The target was a pentatricopeptide repeat-containing protein from Stephania.

Target sequence: MIGGLAQHGHGREALNMFNHMLKEGVSPNHVALVSVLCACNHAGLVTEAKQYFSSMEESFGVEPKQEHYACMIDLLGRAGRLDEAMELVDNMPFEVTAPVWGCPPWCLKNS

Starting nanobody, numbered sequentially along its chain: QVQLVETGGGLVQPGGSLKLSCAASGSVRSIYKSGWYRQAPGKQRELVATMIGLIVVESEDSVKGRFTISRDNAKNTVYLQMNSLKPEDTAVYYCNARISRDDYRQYWGQGTQVTVSS

In silico complex, binder last:
């Protein structure tokens, strides 16, 4: 459901709601961060997604999991930022099943 | 101990731009929450903009679109880019920070004067 609400116009609304939550002092959990990264992913918001992802562990104490990496990797791949996407794949701190790559033709999805 | 030092203030004409910097030094690994506040003569200190992590969470309505808070991820430095400055923006600008989520102490800089005058 959140992915569907994350379409372009609704994506900004979802981000605004998330940021308001932070302003009110609510600490996000794993699920909330998947949701906001998904919103960024569907809206093509690379800069914002990187800000949320970079803040997860250090600011919010939430260790990024497979779902968070997948959202970031897919977003970066589709934006043509393939070196950055590959860096995230290489730096995952867990065993990788099959990353999802939304990118130009050479970047085939390996499912 | 953490010290915050603001720089970049000065005298500028209306419509001009300034970029303020706030450098954090001491026992600082990262900055959890940071912000800029300002106090004009005879007025209360007011919020300009705040961030949690790298995320802007609050910005005062009169500066939206003109002022941008940011920080360098590799440095313990917070910035305020001020564009389209108006005489009403004249104030002492203060940096504020919390260093970690679990430490409630707030640190303040000594402030930097911004004067917008023809």
């Amino acid at each position: 459901m959140i992915g569907g609400l994350a379409q372009h116009g609704h994506g900004r609304e979802a981000l605004n709601m998330f940021n308001h939550m932070l302003k009110e002092g609510v600490s996000p959990n794993h699920v909330a961060l998947v949701s906001v990264l998904c919103a960024c992913n569907h809206a093509g918001l690379v800069t914002e997604a990187k800000q949320y992802f970079s803040s997860m562990e250090e600011s919010f104490g939430v260790e990024p999991k497979q779902e968070h990496y997948a959202c970031m990797i897919d977003l970066l791949g589709r934006a043509g930022r393939l070196d950055e996407a590959m860096e995230l794949v290489d730096n995952m701190p867990f065993e990788v099943t099959a990353p999802v790559w939304g990118c130009p033709p050479w970047c085939l999805k390996n499912s | 101990q953490v010290q915050l030092v603001e720089t970049g203030g000065g005298l500028v004409q209306p419509g001009g731009s300034l970029k303020l910097s706030c450098a954090a030094s001491g026992s600082v690994r990262s900055i959890y929450k940071s912000g800029w506040y300002r106090q004009a003569p005879g007025k209360q200190r007011e919020l300009v903009a705040t961030m949690i992590g790298l995320i802007v969470v609050e910005s005062e309505d009169s500066v939206k679109g003109r002022f941008t808070i940011s920080r360098d991820n590799a440095k313990n430095t917070v910035y305020l880019q001020m564009n389209s400055l108006k005489p009403e923006d004249t104030a002492v600008y203060y940096c504020n920070a919390r260093i970690s989520r679990d430490d409630y102490r707030q640190y303040w800089g000594q402030g930097t004067q911004v004067t917008v005058s023809s």

All structures and binding effects described here were predicted by computation, not measured in experiments.

In the first round, the binder carried I55->F and E58->D, and the modelled complex appeared far less stable than the starting one. In CDR2, I55 had rested against target L22, Y52 and F60, and binder E58 against target K23. The variant could not be placed reliably, so the cause stayed unclear. The starting design remained the baseline.

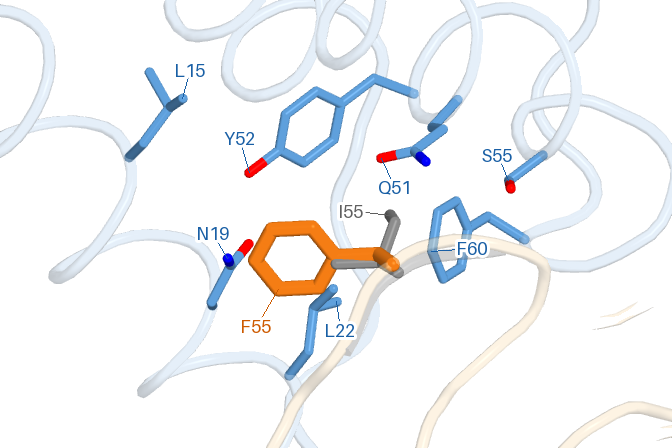
I55->F on the earlier pose near target L22, Y52 and F60, with the old side chain gray, the new one orange and the target blue. Throughout, dashed lines are the polar contacts of just the one model drawn; only those that persist from model to model count as bonds in the text.

Under K33->R and I55->F, predicted binding was severely impaired. Binder K33, in CDR1, had made no steady contact, so the larger ring at 55 was again the only change to an established contact. Without a dependable pose, though, neither change could be blamed alone.

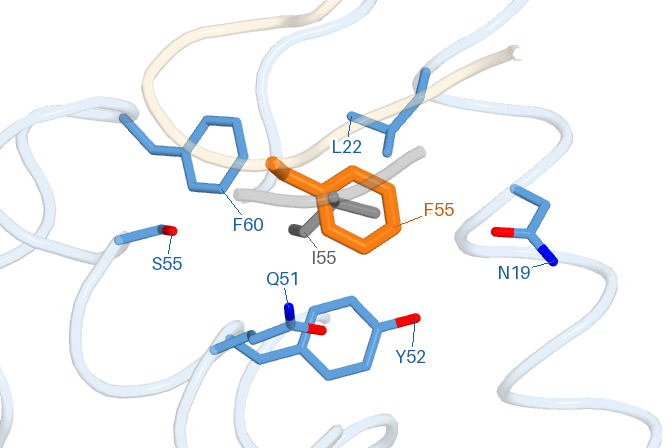
I55->F beside target L22, Q51, Y52 and F60.

With L54->Q, E58->I and R101->K installed, the nanobody was predicted to be a far inferior binder. Besides the contact with target K23, this disturbed L54, which had touched target Q51 and hydrogen-bonded through its backbone to S55. In CDR3, R101 had bonded to the backbone of target F60, which a shorter lysine might not reach, but no clear pose emerged to confirm that.

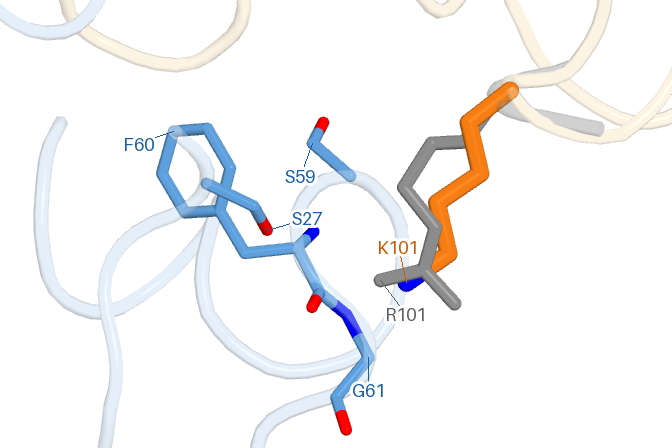
R101->K on the earlier pose, near target S27, S59 and F60.

The next round brought Y32->L, V56->E and R101->P, and the computed outcome was a steep decline, with no settled pose. Binder Y32 had leaned on target S59, while V56 had only grazed target N19. Proline could not reproduce the arginine's hydrogen bond, and may also have bent CDR3.

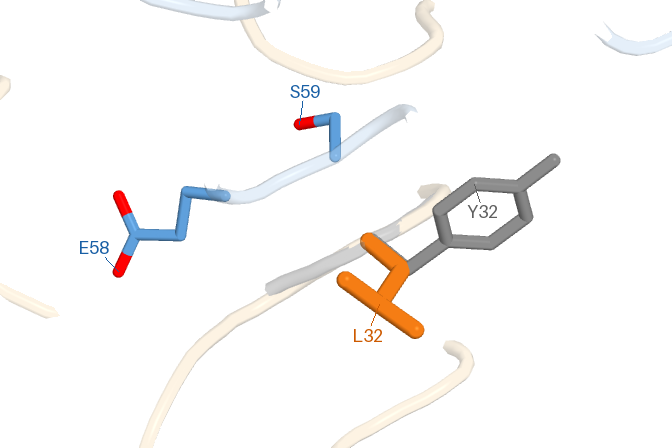
Y32->L on the earlier pose, beside target E58 and S59.

Carrying L54->N, I55->F and E58->D, the modelled complex appeared far more stable, and this design became the baseline. The pose shifted. F55 kept the contacts with target L22, Y52 and F60 and added Q51, a largely hydrophobic patch suited to an aromatic ring. The backbone hydrogen bond from position 54 moved from target S55 to S59, and D58 formed a salt bridge with target K23.

Elsewhere, binder S30 left target E58, Y32 traded target S59 for S27 and the backbone of F60, and R98 bonded to the backbone of target G25. Only L54->N separated this design from the first round's, so asparagine made the difference in this setting, perhaps by permitting a pose that accommodated the ring.

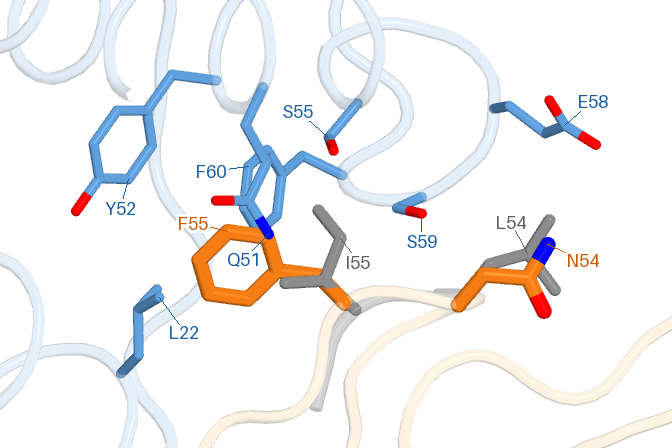
I55->F and L54->N, with the old binder laid onto the new pose, near target L22, Y52, S59 and F60.

Predicted binding under G53->L, D58->E and Y104->I was greatly impaired, and no reliable pose was found. Binder G53 had skimmed target S59, where leucine may have lacked room. Glutamate kept the charge facing target K23, but isoleucine had no hydroxyl to replace the hydrogen bond from Y104 to the backbone of target S27.

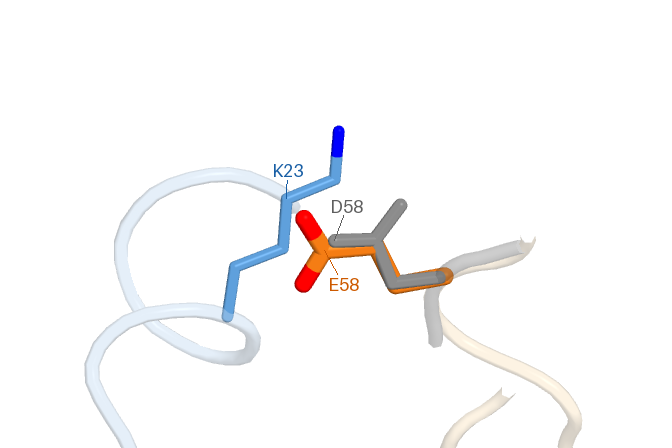
D58->E on the earlier pose, next to target K23.

With I52->V and N54->D, the nanobody was expected to bind far worse than the baseline. I52 had lain against target L22 and F60, and the N54 backbone had bonded to target S59. Less hydrophobic bulk or a new negative charge could each have hurt, but the placement was too uncertain to tell.

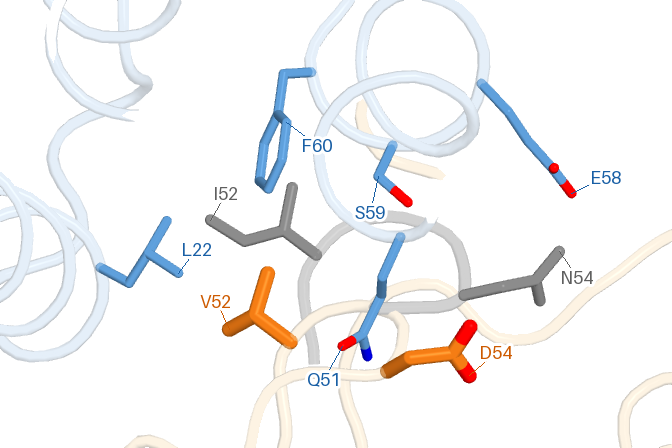
I52->V and N54->D near target L22, E58, S59 and F60.

Then came K33->R and D58->E, and the predicted outcome was an improvement, so both entered the baseline. Where lysine had only brushed the target, R33 hydrogen-bonded to the backbone of target L22 and K23 and lay against G25. Arginine's broad, donor-rich tip suits the exposed carbonyls at a helix end. Binder E58 still touched target K23 but without the salt bridge, and I52 lost target L22. The contacts pointed to arginine as the source of the gain, although it was not tested alone.

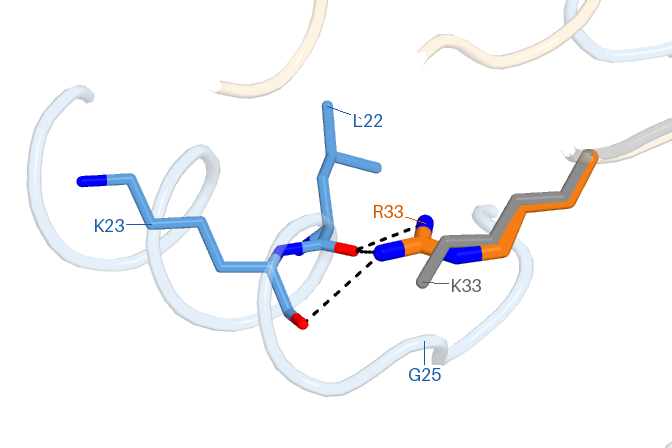
K33->R beside target L22, K23 and G25.

Carrying I52->F, R101->G and Y104->F, the computed complex appeared far less stable than this new baseline. I52 had touched target F60, while R101 and Y104 had gripped the target loop around S27. The nanobody now moved to another surface, with F52 among target residues including L82 and W101, and G101 and F104 at target R78. Losing the CDR3 hydrogen bonds plausibly released the original site.

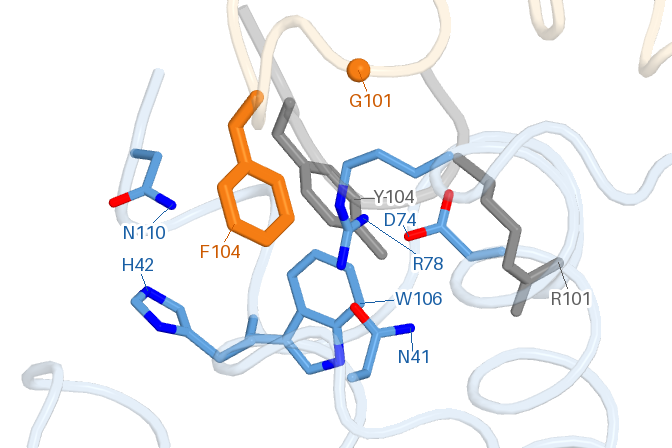
Y104->F and R101->G, with the old binder laid onto the new pose, near target R78 and W106.

Under S34->A, N54->G and F55->I, modelled binding was badly impaired, leaving no trustworthy pose. Binder S34 had had no steady partner, but N54 had hydrogen-bonded to target E58, and F55 had filled the patch around target Y52 and F60. Removing both the amide and the ring probably undermined CDR2.

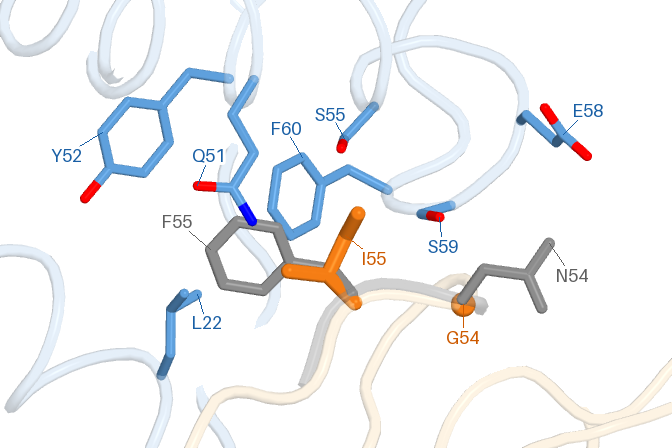
F55->I and N54->G on the earlier pose, near target Y52, E58, S59 and F60.

With R33->W, E58->Q and R98->S in place, the prediction was a much poorer binder of uncertain position. R33 had bonded to the target's helix end, and R98 to target G25 and S27. Neither bulky tryptophan nor short serine was likely to reproduce those bonds, and glutamine removed the charge beside target K23.

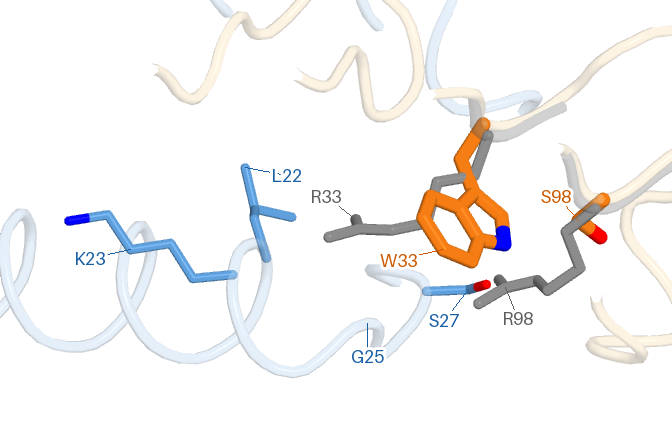
R33->W and R98->S on the earlier pose, near target L22, K23, G25 and S27.

The changes F55->I and R105->E produced a large decline in predicted binding. Isoleucine kept target Q51, Y52 and F60 but lost L22, and the pose shifted. Despite some new contacts, Y32 lost its hydrogen bond to target F60, and N54 its bond to target S59. Binder position 105 had no steady contact before or after, which suggested that the ring had held the pose, though an effect of the charge reversal remained possible.

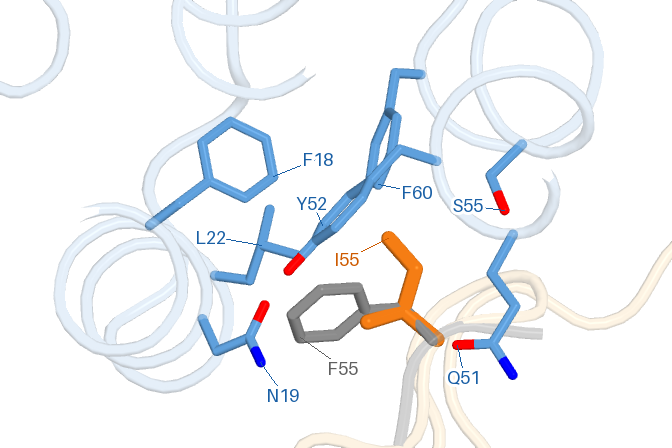
F55->I, with the old binder laid onto the new pose, among target L22, Q51, Y52 and F60.

Carrying R33->F, N54->D and V57->I, the modelled complex appeared much less stable and had no clear arrangement. Phenylalanine could not donate the arginine's hydrogen bonds, and aspartate may have been repelled by target E58. Binder V57 had sat against target L22 and K23, and the effect of enlarging it could not be separated out.

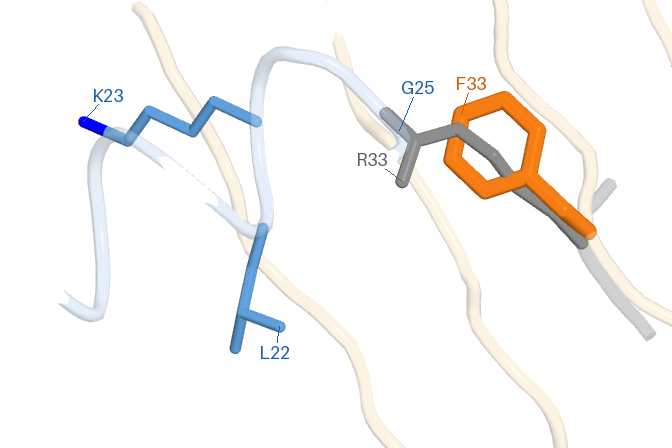
R33->F beside target L22, K23 and G25.

Binding under Y32->L and R101->S was predicted to be strongly impaired. Both original residues had rested on target S27 and bonded to the backbone of F60, bridging neighboring target loops. The shorter replacements probably could not span that gap, and no convincing pose remained.

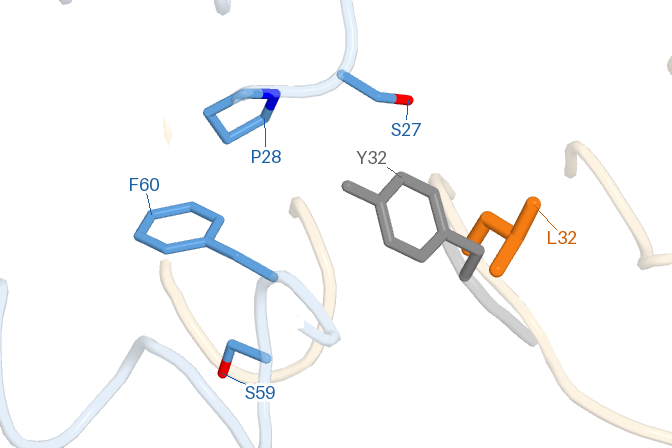
Y32->L on the earlier pose, near target S27, P28 and F60.

With F55->L, R101->F and Y104->T installed, the nanobody was computed to be a far weaker binder, without a definite pose. Leucine offered less surface to the patch around target Y52, while the CDR3 changes removed the long polar side chains that had reached the target backbone at S27, P28 and F60. Any of these might have contributed.

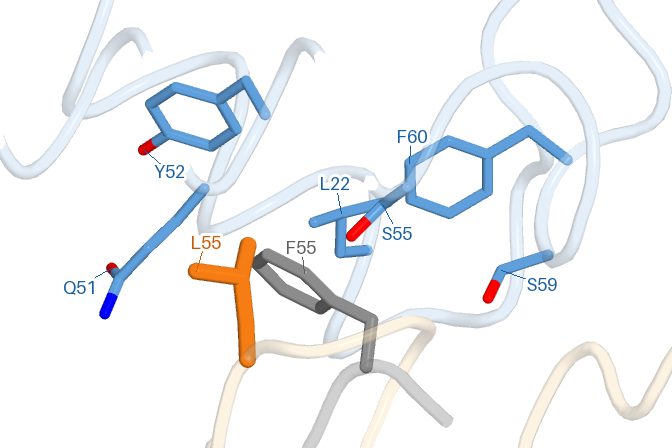
F55->L among target L22, Q51, Y52 and F60.

Another round introduced I52->W and G53->A, and the outcome was a sharp decline in computed binding. Where I52 had touched only target F60, tryptophan also reached L22, S59 and the loop from G25 to P28, and A53 settled against target S59. Meanwhile, binder E58 lost target K23, and R101 lost its backbone bond to target S27. With so much gained, the contacts did not readily explain the result; crowding was one possibility.

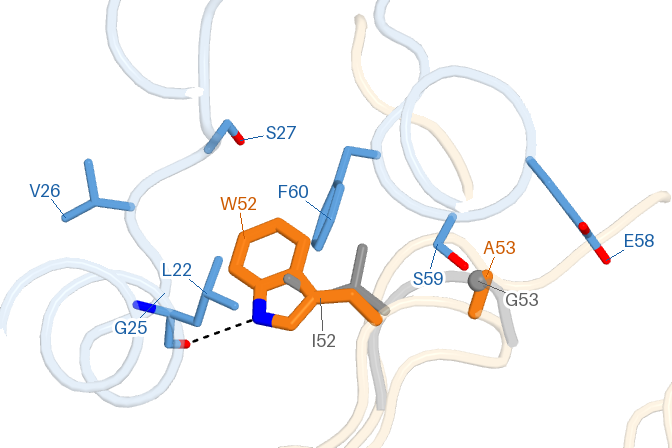
I52->W and G53->A near target L22, S27, S59 and F60.

Carrying R33->Q, F55->I and E58->D, the predicted complex appeared far less stable than the baseline. D58 regained the salt bridge to target K23, but Q33 let go of the helix end, and I55 lost target L22 while picking up S55. As the pose shifted, Y32 came away from target S27 and F60. The salt bridge evidently could not compensate.

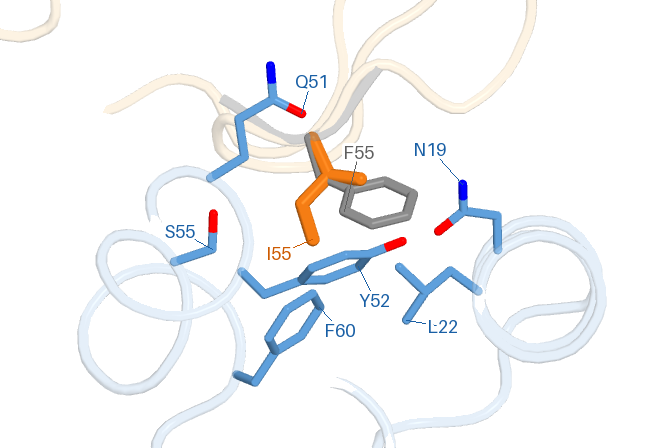
F55->I, with the old binder laid onto the new pose, near target L22, Y52, S55 and F60.

Under R33->K and Y104->K, expected binding was heavily impaired, and the binder could not be positioned reliably. R33 had bonded to target L22 and K23, while Y104 had covered target V26 and bonded to the backbone of S27. Earlier baselines had held a pose with lysine at 33, hinting that losing the tyrosine mattered too.

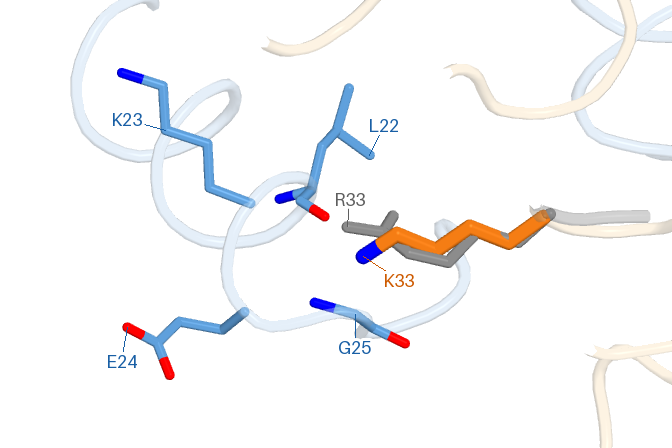
R33->K on the earlier pose, beside target L22, K23 and G25.

The best design overall came from the eighth round. It differed from the start by K33->R, L54->N and I55->F, with position 58 back at glutamate, and was predicted to bind far better, through a confidently modelled interface.

Final sequence: QVQLVETGGGLVQPGGSLKLSCAASGSVRSIYRSGWYRQAPGKQRELVATMIGNFVVESEDSVKGRFTISRDNAKNTVYLQMNSLKPEDTAVYYCNARISRDDYRQYWGQGTQVTVSS

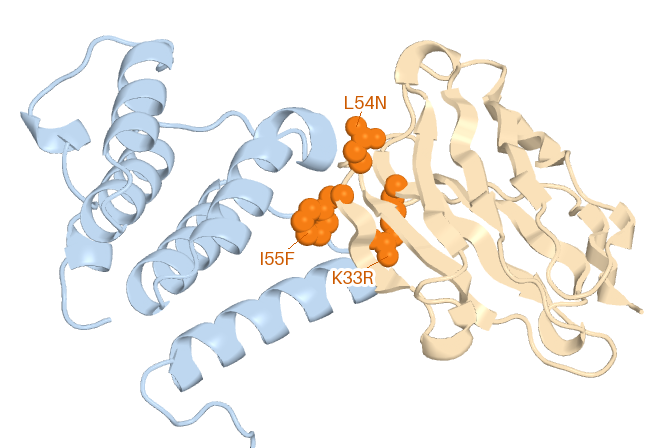
The whole final complex, with the target pale blue, the binder pale orange and the side chains changed from the start as orange spheres.

Taken together, the predictions favored a hydrophobic center surrounded by hydrogen bonds to the target's backbone. At the center, they favored phenylalanine at binder position 55, against target L22, Q51, Y52 and F60, but only alongside asparagine at 54. Modest aliphatic side chains at 52 and 57 flanked it, and either acidic residue at 58 could face target K23. Around that center, they favored long hydrogen-bond donors: arginine at 33 for the target's helix end, and Y32, R98, R101 and Y104 for the target's G25 to P28 loop and nearby F60.

The predictions went against designs that shrank F55, put glycine or aspartate at 54, added bulk at 52 and 53, or replaced those arginines and tyrosines. Because the changes came in groups, these warnings applied more firmly to the combinations than to any single residue.